Scientist: The target is a DUF5666 domain-containing protein from Methylobacteriaceae, possibly just one domain of it, and the binder is a nanobody.

Target sequence: MKPSILALALVLALPVAANAQGHSHKGPNGGELVDVAGGHAEFVDTPTEIALHLSDEDGKPVSAKGATGKATILSGGKTETVDLAPTGTKLAGALTKPLASGDKVVVSARTADGRKIQVRHVER

Starting nanobody: QVQLVESGGALVQPGGSLRLSCAASGFTFSSYVMRWYRQAPGKEREWVAGISRSSSSIKYEDSVKGRFTISRDDARNTVYLQMNSLKPEDTAVYYCAKLGRIGDPTGALYWGQGTQVTVSS

The predicted pose of the binder on its target:
Amino acid sequence: MKPSILALALVLALPVAANAQGHSHKGPNGGELVDVAGGHAEFVDTPTEIALHLSDEDGKPVSAKGATGKATILSGGKTETVDLAPTGTKLAGALTKPLASGDKVVVSARTADGRKIQVRHVER
Amino acid sequence: QVQLVESGGALVQPGGSLRLSCAASGFTFSSYVMRWYRQAPGKEREWVAGISRSSSSIKYEDSVKGRFTISRDDARNTVYLQMNSLKPEDTAVYYCAKLGRIGDPTGALYWGQGTQVTVSS
């Protein structure tokens, strides 16, 4: 009796099934809405800015006043940092160049009450 | 109201140099990211270079890196594009652009009228 088939089946079942559950979905601003500490965050970019929209556990937008954030962009093997400033219910920062397809972005933020948020994005 | 006026476009031979200027008015120039774009005949307008406030971040499109230099003079409300080692493929109308205010949901870019650069023997 060879157990090799069962070991392969277990690998496929565990990690793929777990990753298929609890997926984020499009947020109200057209970006990817993800669960974060204390609520939700939604990453959105335009040709001119990167933004992280903040909402509570019920999905209601919350003020970004007193929050801080920074985006790290990996583009073509090089990194760039963009400071994000609170404006309304989002943290936003100006893009010196537009994001290119395949660019990877990591946003690290801290809310006014001290909660840490990290969001990852790959530009389509 | 926002005005951006480009100048310095000319006909030059391959390998030549030009310096473009963009005079800005109607806004606090030092508070905004500025960019250069270009549009060649039959092509879409493409980003060429960008410069952040205080010039702390400067970026170039790959095909111009090492040949073009963007700079700004906040005292004169002017952004420049020094173009060296010009090639026929650099032939285009060059546009200065100002980014909109942070948080503007439109993501608008404000454009100048453009200046024609022609690289031809």

How does this design sit on the target?

Colleague: The structures and binding outcomes here are all computed predictions, with no experiment behind them. Numbering runs sequentially along each chain, without an antibody scheme.

The binder's Arg35, in CDR1, hydrogen-bonds to the backbone of target loop residues Pro47, Leu95 and Thr96. Both it and framework Trp47 rest against the target's Lys97 and Pro98. In CDR2, Ser57 and Lys59 meet target Glu80 and Thr96. In CDR3, Leu99 and Leu109 lean on target Thr48, Ile102 covers the target strand from Ala92 to Ala94, and Gly103 hydrogen-bonds through its backbone to target Glu49.

Scientist: The first step is L99P/I102P, replacing CDR3 side chains that lie on target Thr48 and that strand. In your view, does it push affinity up or down?

Colleague: Down, by prediction. No reliable pose emerges, so there are no new contacts to read. Proline restricts the backbone and may distort CDR3, though neither substitution can be blamed alone. The start remains the reference, meaning the best design so far.

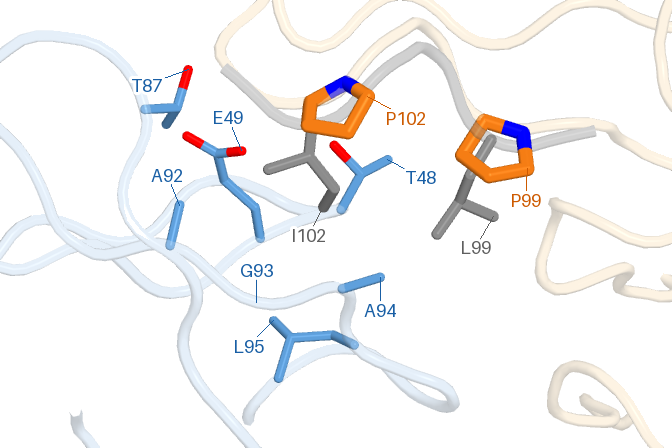
L99P/I102P laid onto the earlier pose near target Thr48 and Ala92 to Leu95, with old side chains gray, new ones orange and target residues blue. The close-ups each come from a single predicted structure, whose polar contacts are dashed; the text goes by what most predictions agree on, which may be fewer bonds.

Scientist: In V33T/A108K, CDR1's Val33 only grazes target Ala94, Leu95 and Thr96, and CDR3's Ala108 grazes target Thr48. Frankly, is this bad news for binding?

Colleague: No, good news: predicted binding rises greatly, and this becomes the reference. Both new side chains touch the same residues just as lightly, while binder Arg35 loses its packing on target Lys97, and binder Ile102 on target Gly93. The contacts don't explain the gain, and neither substitution can take the credit alone.

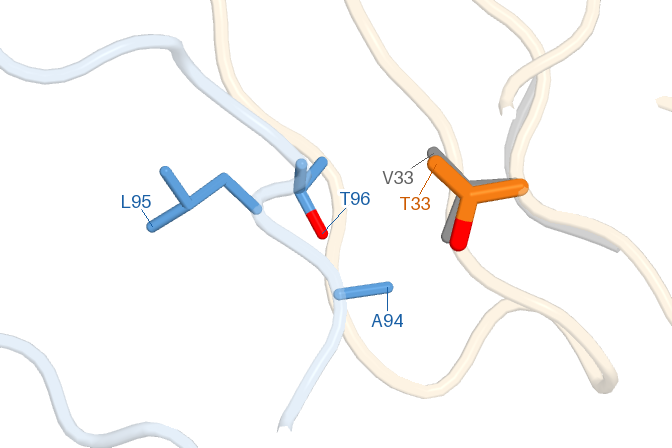
V33T beside target Ala94, Leu95 and Thr96.

Scientist: The binder's Ile102 now rests on target Ala92. Does the I102L variant bind more tightly than the reference?

Colleague: Yes, it is predicted to, and it is carried forward. Leucine covers target Ala92, Gly93 and Ala94, although binder Lys59 loses a salt bridge to target Glu80. Such small residues leave a shallow surface, and leucine, branching farther from its backbone, probably spreads across it better.

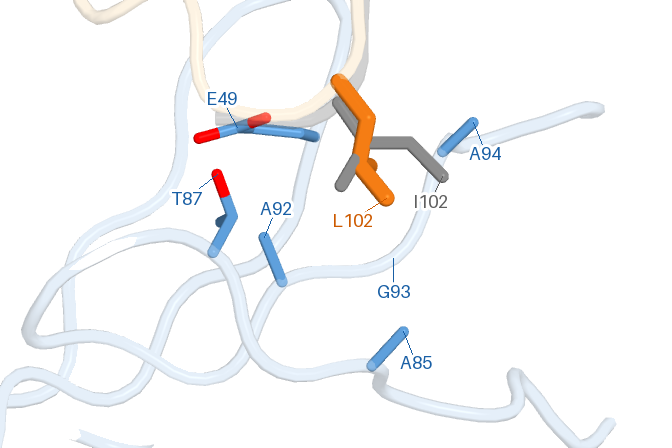
I102L with target Glu49, Ala92, Gly93 and Ala94.

Scientist: L99Y/P105L changes CDR3, where Leu99 sits against target Thr48 and Pro105 brushes target Thr46 and Lys90. Does it help or hurt?

Colleague: It hurts predicted binding badly. Tyr99 contacts target Thr48 and Ala94, while Leu105 meets target Thr46, Glu49, Ala51 and Lys90, with a backbone hydrogen bond to Glu49. Those added contacts don't account for a loss. Extra bulk or the missing proline may disturb the loop's shape.

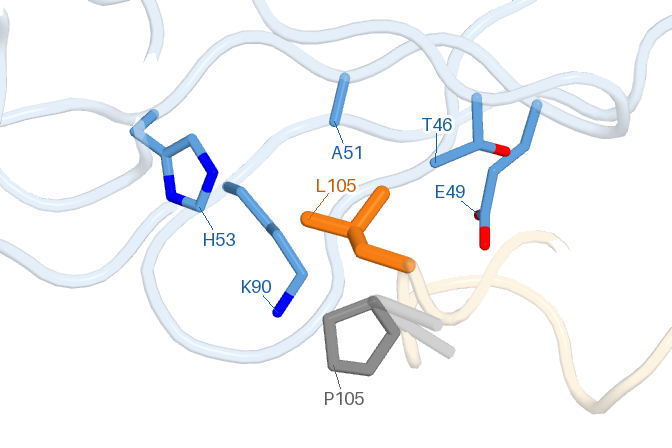
P105L among target Thr46, Glu49, Ala51 and Lys90.

Scientist: L102E replaces the leucine covering target Ala92 to Ala94. Would you expect affinity to go up or down?

Colleague: Down, and far down, in the prediction. Glutamate finds no stable contact, and binder Gly103 loses its hydrogen bond to target Glu49. A charge is probably costly to bury on this largely nonpolar patch, and that nearby target glutamate may repel it.

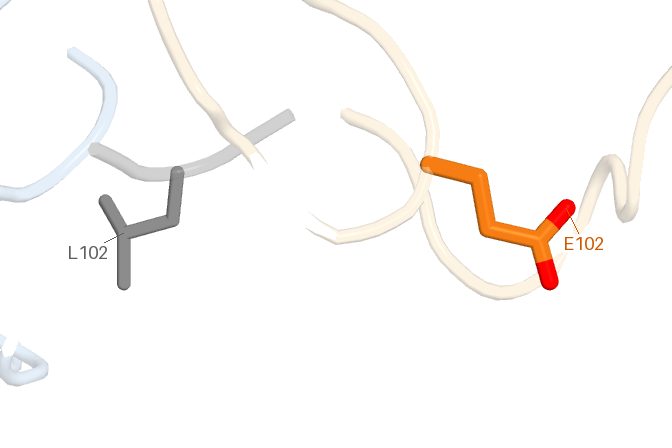
L102E, with the old binder laid onto the new pose and no target residue near enough to draw.

Scientist: L102P puts proline in place of that same strand-covering leucine. Is that bad news?

Colleague: Yes, modelled binding suffers heavily. Proline gives up the strand and merely brushes target Glu49. Its ring likely lacks the reach, and may also bend CDR3 unfavorably.

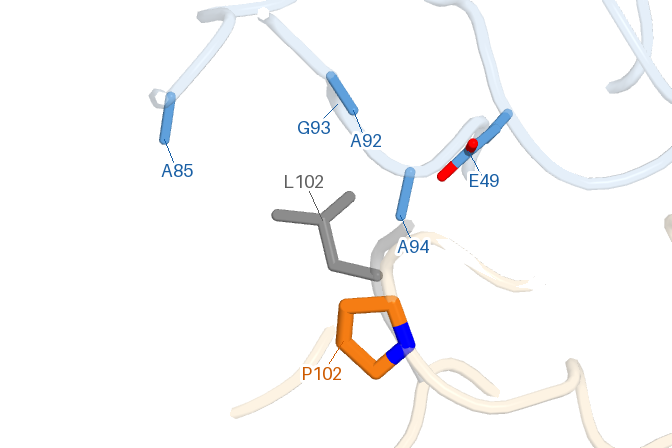
L102P near target Glu49 and Ala92 to Ala94.

Scientist: CDR1's Arg35 bonds to the target backbone at Pro47, Leu95 and Thr96 and lies against target Pro98. Does R35Y bind more tightly than the reference?

Colleague: No, far less tightly, as computed. Tyrosine contacts target Thr48 and Thr96, but keeps only the backbone bond to Leu95. Arginine's guanidinium can donate to several carbonyls together, which a tyrosine hydroxyl presumably cannot match.

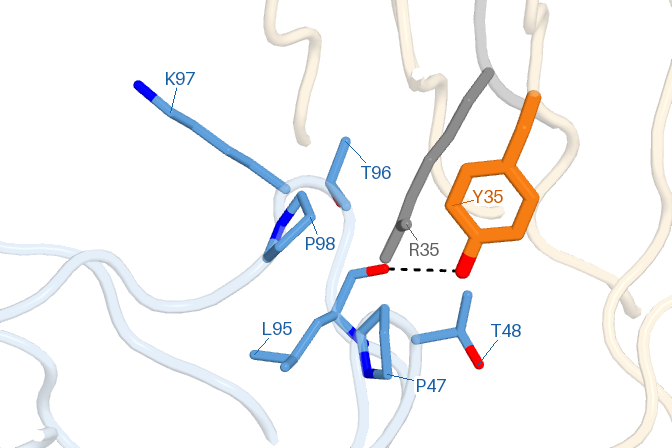
R35Y with target Pro47, Thr48 and Leu95 to Pro98.

Scientist: CDR2's Ser57 nestles against target Thr96 and hydrogen-bonds to it. Does S57A help or hurt?

Colleague: It hurts, the prediction says. Alanine hardly reaches that threonine. Since the substitution just removes a hydroxyl, the lost hydrogen bond is the likely cause.

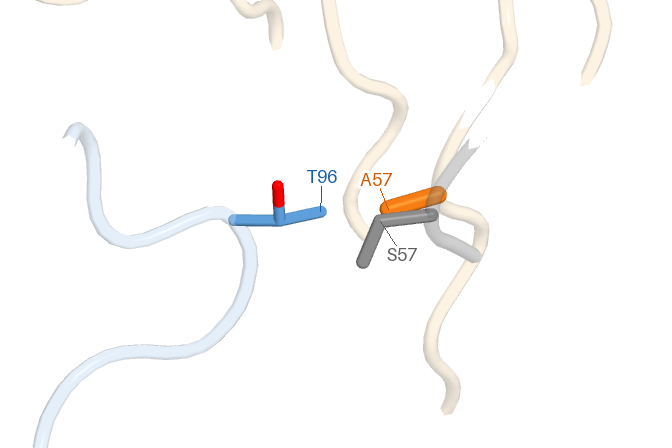
S57A beside target Thr96.

Scientist: S57T/D104K changes that serine on target Thr96 along with CDR3's Asp104, which skims target Glu49. Which way do you think affinity moves?

Colleague: Sharply down, by prediction. Thr57 stays against target Thr96 without the hydrogen bond, and Lys104 only skims target Glu49, forming no salt bridge despite the opposite charge. Threonine may orient its hydroxyl poorly, but the two effects can't be separated.

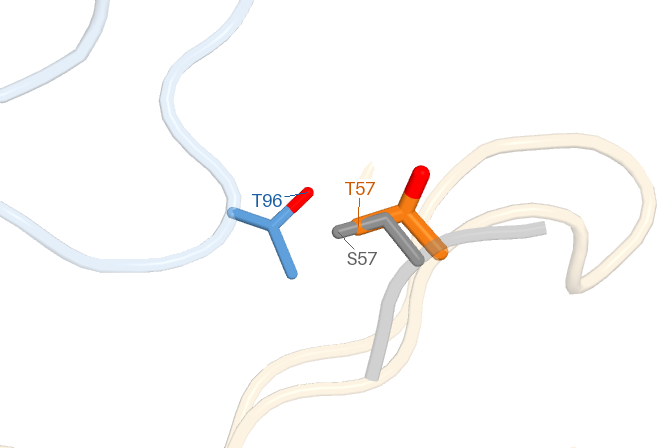
S57T beside target Thr96.

Scientist: CDR2's Lys59 lies along target Glu80, Thr96 and Lys97. Plainly put, is K59H bad news?

Colleague: Yes, predicted binding suffers. Histidine keeps contact with target Glu80 and hydrogen-bonds to target Thr96, but leaves target Lys97, and binder Ser57 loses its own bond to that threonine. The rigid ring seems to trade one hydrogen bond for another while covering less surface.

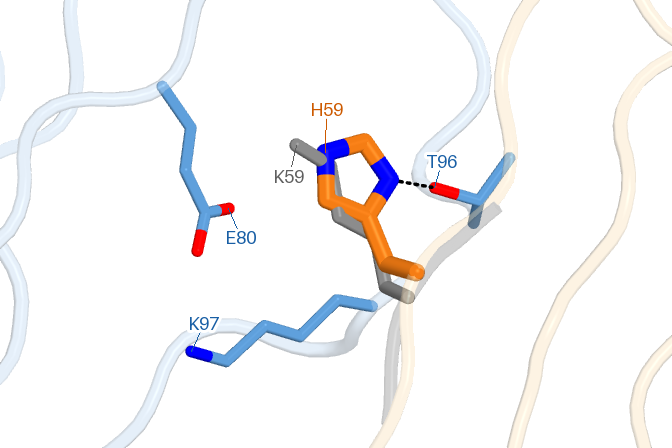
K59H with target Glu80, Thr96 and Lys97.

Scientist: K59L replaces the same lysine, with the same target neighbors. Does this variant hold on more tightly than the reference?

Colleague: Yes, more tightly in the model, and it becomes the reference. Leucine lies against target Glu80, Thr96 and Lys97 just as lysine does, so the contacts alone don't settle why. Plausibly the hydrocarbon is what matters here, and leucine supplies it without a positive charge beside target Lys97.

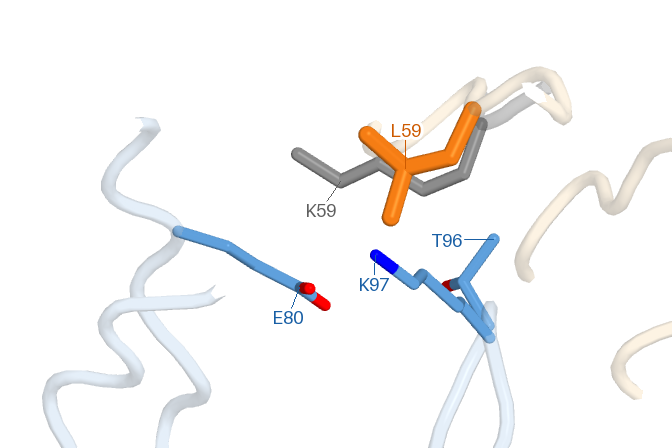
K59L with target Glu80, Thr96 and Lys97.

Scientist: CDR3's Gly103 now makes backbone hydrogen bonds to target Glu49 and Lys90. Does G103Y help or hurt?

Colleague: It is predicted to hurt a great deal. Tyrosine lies against target Thr87, Lys90 and Ala92, but the backbone bonds disappear. Glycine probably permits a close approach or a turn that the larger residue cannot.

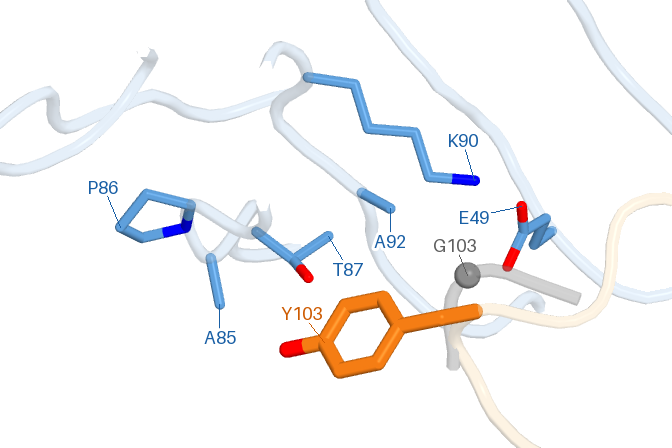
G103Y among target Glu49, Thr87, Lys90 and Ala92.

Scientist: S57I/L102P replaces the serine bonded to target Thr96 and the leucine over target Ala92 to Ala94. What's your reading, affinity up or down?

Colleague: Down by a wide margin, as modelled. Ile57 touches target Thr96 with no hydrogen bond, and Pro102 only grazes target Glu49. L102P alone is very damaging in the earlier reference, so it may explain much of this, leaving isoleucine's share unknown.

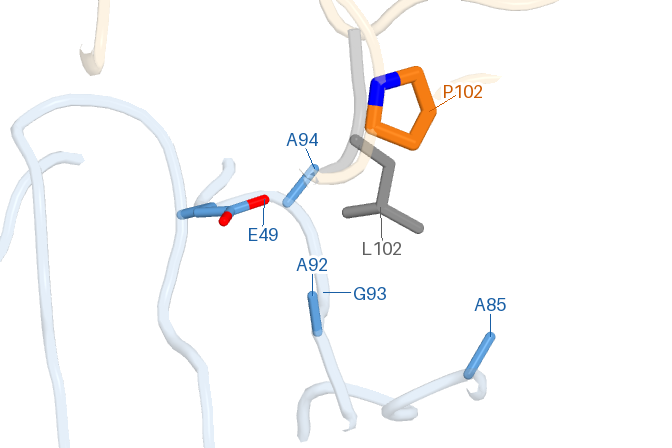
L102P, from the paired substitution, near target Glu49 and Ala92 to Ala94.

Scientist: CDR3's Leu109 presses on target Thr48. Does L109T spell trouble for binding?

Colleague: Yes, computed binding suffers severely. The shorter side chain scarcely reaches target Thr48. Leucine's length and nonpolar tip appear necessary to cover it.

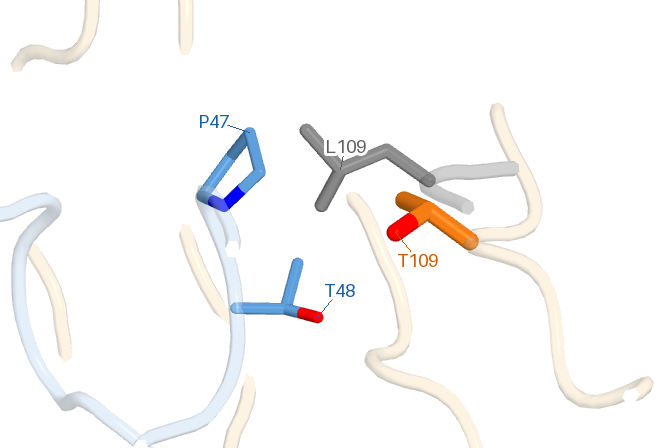
L109T beside target Pro47 and Thr48.

Scientist: Take L102P alone, removing the leucine on target Ala92 to Ala94 with binder Leu59 now present. Is binding tighter than in the reference?

Colleague: No, it is predicted to be much weaker. Again proline leaves the strand and has only a glancing contact with target Glu49. The CDR2 substitution apparently cannot make up for that.

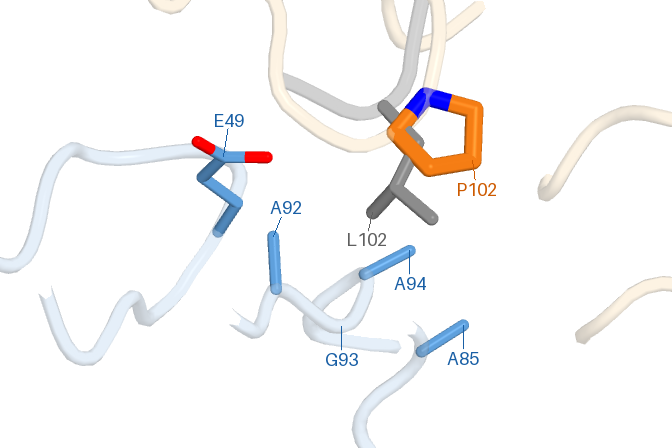
L102P with target Glu49, Ala85 and Ala92 to Ala94.

Scientist: CDR3's Gly107 lightly touches target Thr46, Pro47 and Thr48. Does G107Y help or hurt?

Colleague: It hurts expected binding greatly. Tyrosine contacts target Thr46 and Glu49 and hydrogen-bonds to target Lys90, while binder Arg35 comes off target Pro98. The contacts give no clear explanation, though the loop may need glycine's flexibility.

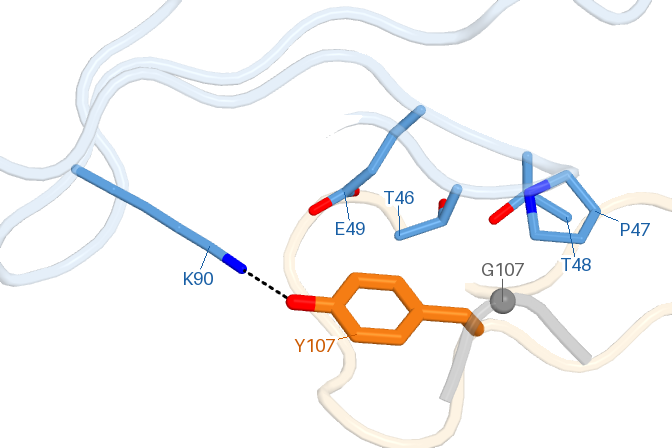
G107Y near target Thr46 to Glu49 and Lys90.

Scientist: CDR2's Gly50 just brushes target Thr96. Would you say G50Y sends affinity up or down?

Colleague: Steeply down, by prediction, with no trustworthy pose to inspect. There may simply be no room for a ring so near the target loop.

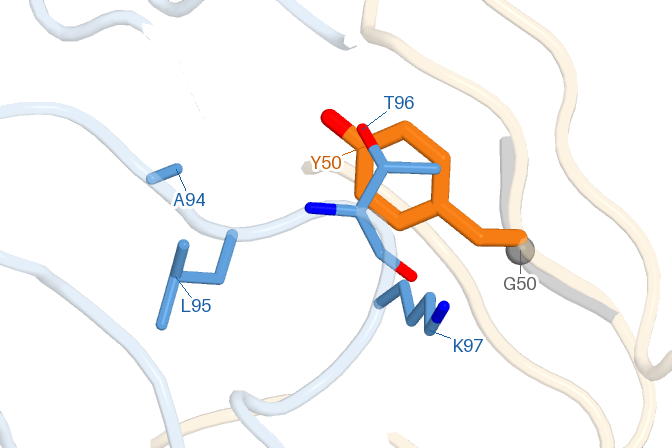
G50Y laid onto the earlier pose beside target Ala94 to Lys97.

Scientist: Which design ranks highest overall?

Colleague: The one carrying V33T/K59L/I102L/A108K, which has a confidently modelled interface and is predicted to bind far better than the start.

Its sequence: QVQLVESGGALVQPGGSLRLSCAASGFTFSSYTMRWYRQAPGKEREWVAGISRSSSSILYEDSVKGRFTISRDDARNTVYLQMNSLKPEDTAVYYCAKLGRLGDPTGKLYWGQGTQVTVSS

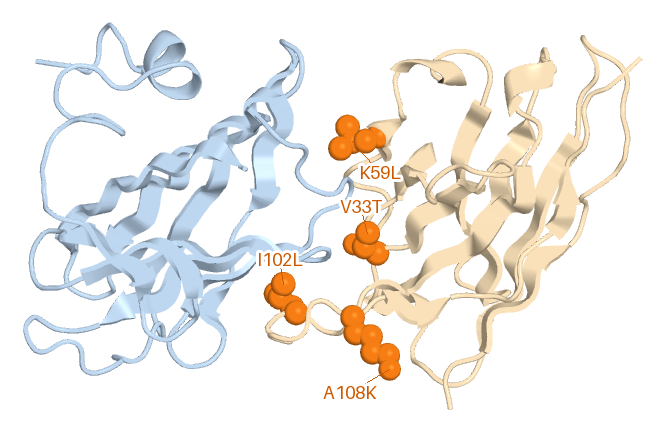
The whole final complex, with the target pale blue, the binder pale orange and side chains that differ from the start as orange spheres.

Scientist: So what does this target want from a binder?

Colleague: The predictions favor well-placed hydrogen bonds flanked by aliphatic packing. On the binder, that means arginine at 35 for the target's loop backbone, serine at 57 for target Thr96, and glycine at 103 for backbone bonds to target Glu49 and Lys90. Leucine is preferred at 102 over the target's Ala92 to Ala94 strand, at 59 against target Glu80, Thr96 and Lys97, and at 109 against target Thr48.

The binder's Thr33 and Lys108 are favored as a pair, for unclear reasons. Its Trp47 and Leu99 also form part of the interface, though the first is never varied and the second never alone.

The predictions argue against proline or glutamate at binder position 102, histidine at 59, trimming the side chains at 57 or 109, and tyrosine in place of Arg35 or the glycines at 50, 103 and 107. Several bulkier variants gain contacts and still rank far lower, so extra contact alone is a poor guide on this surface.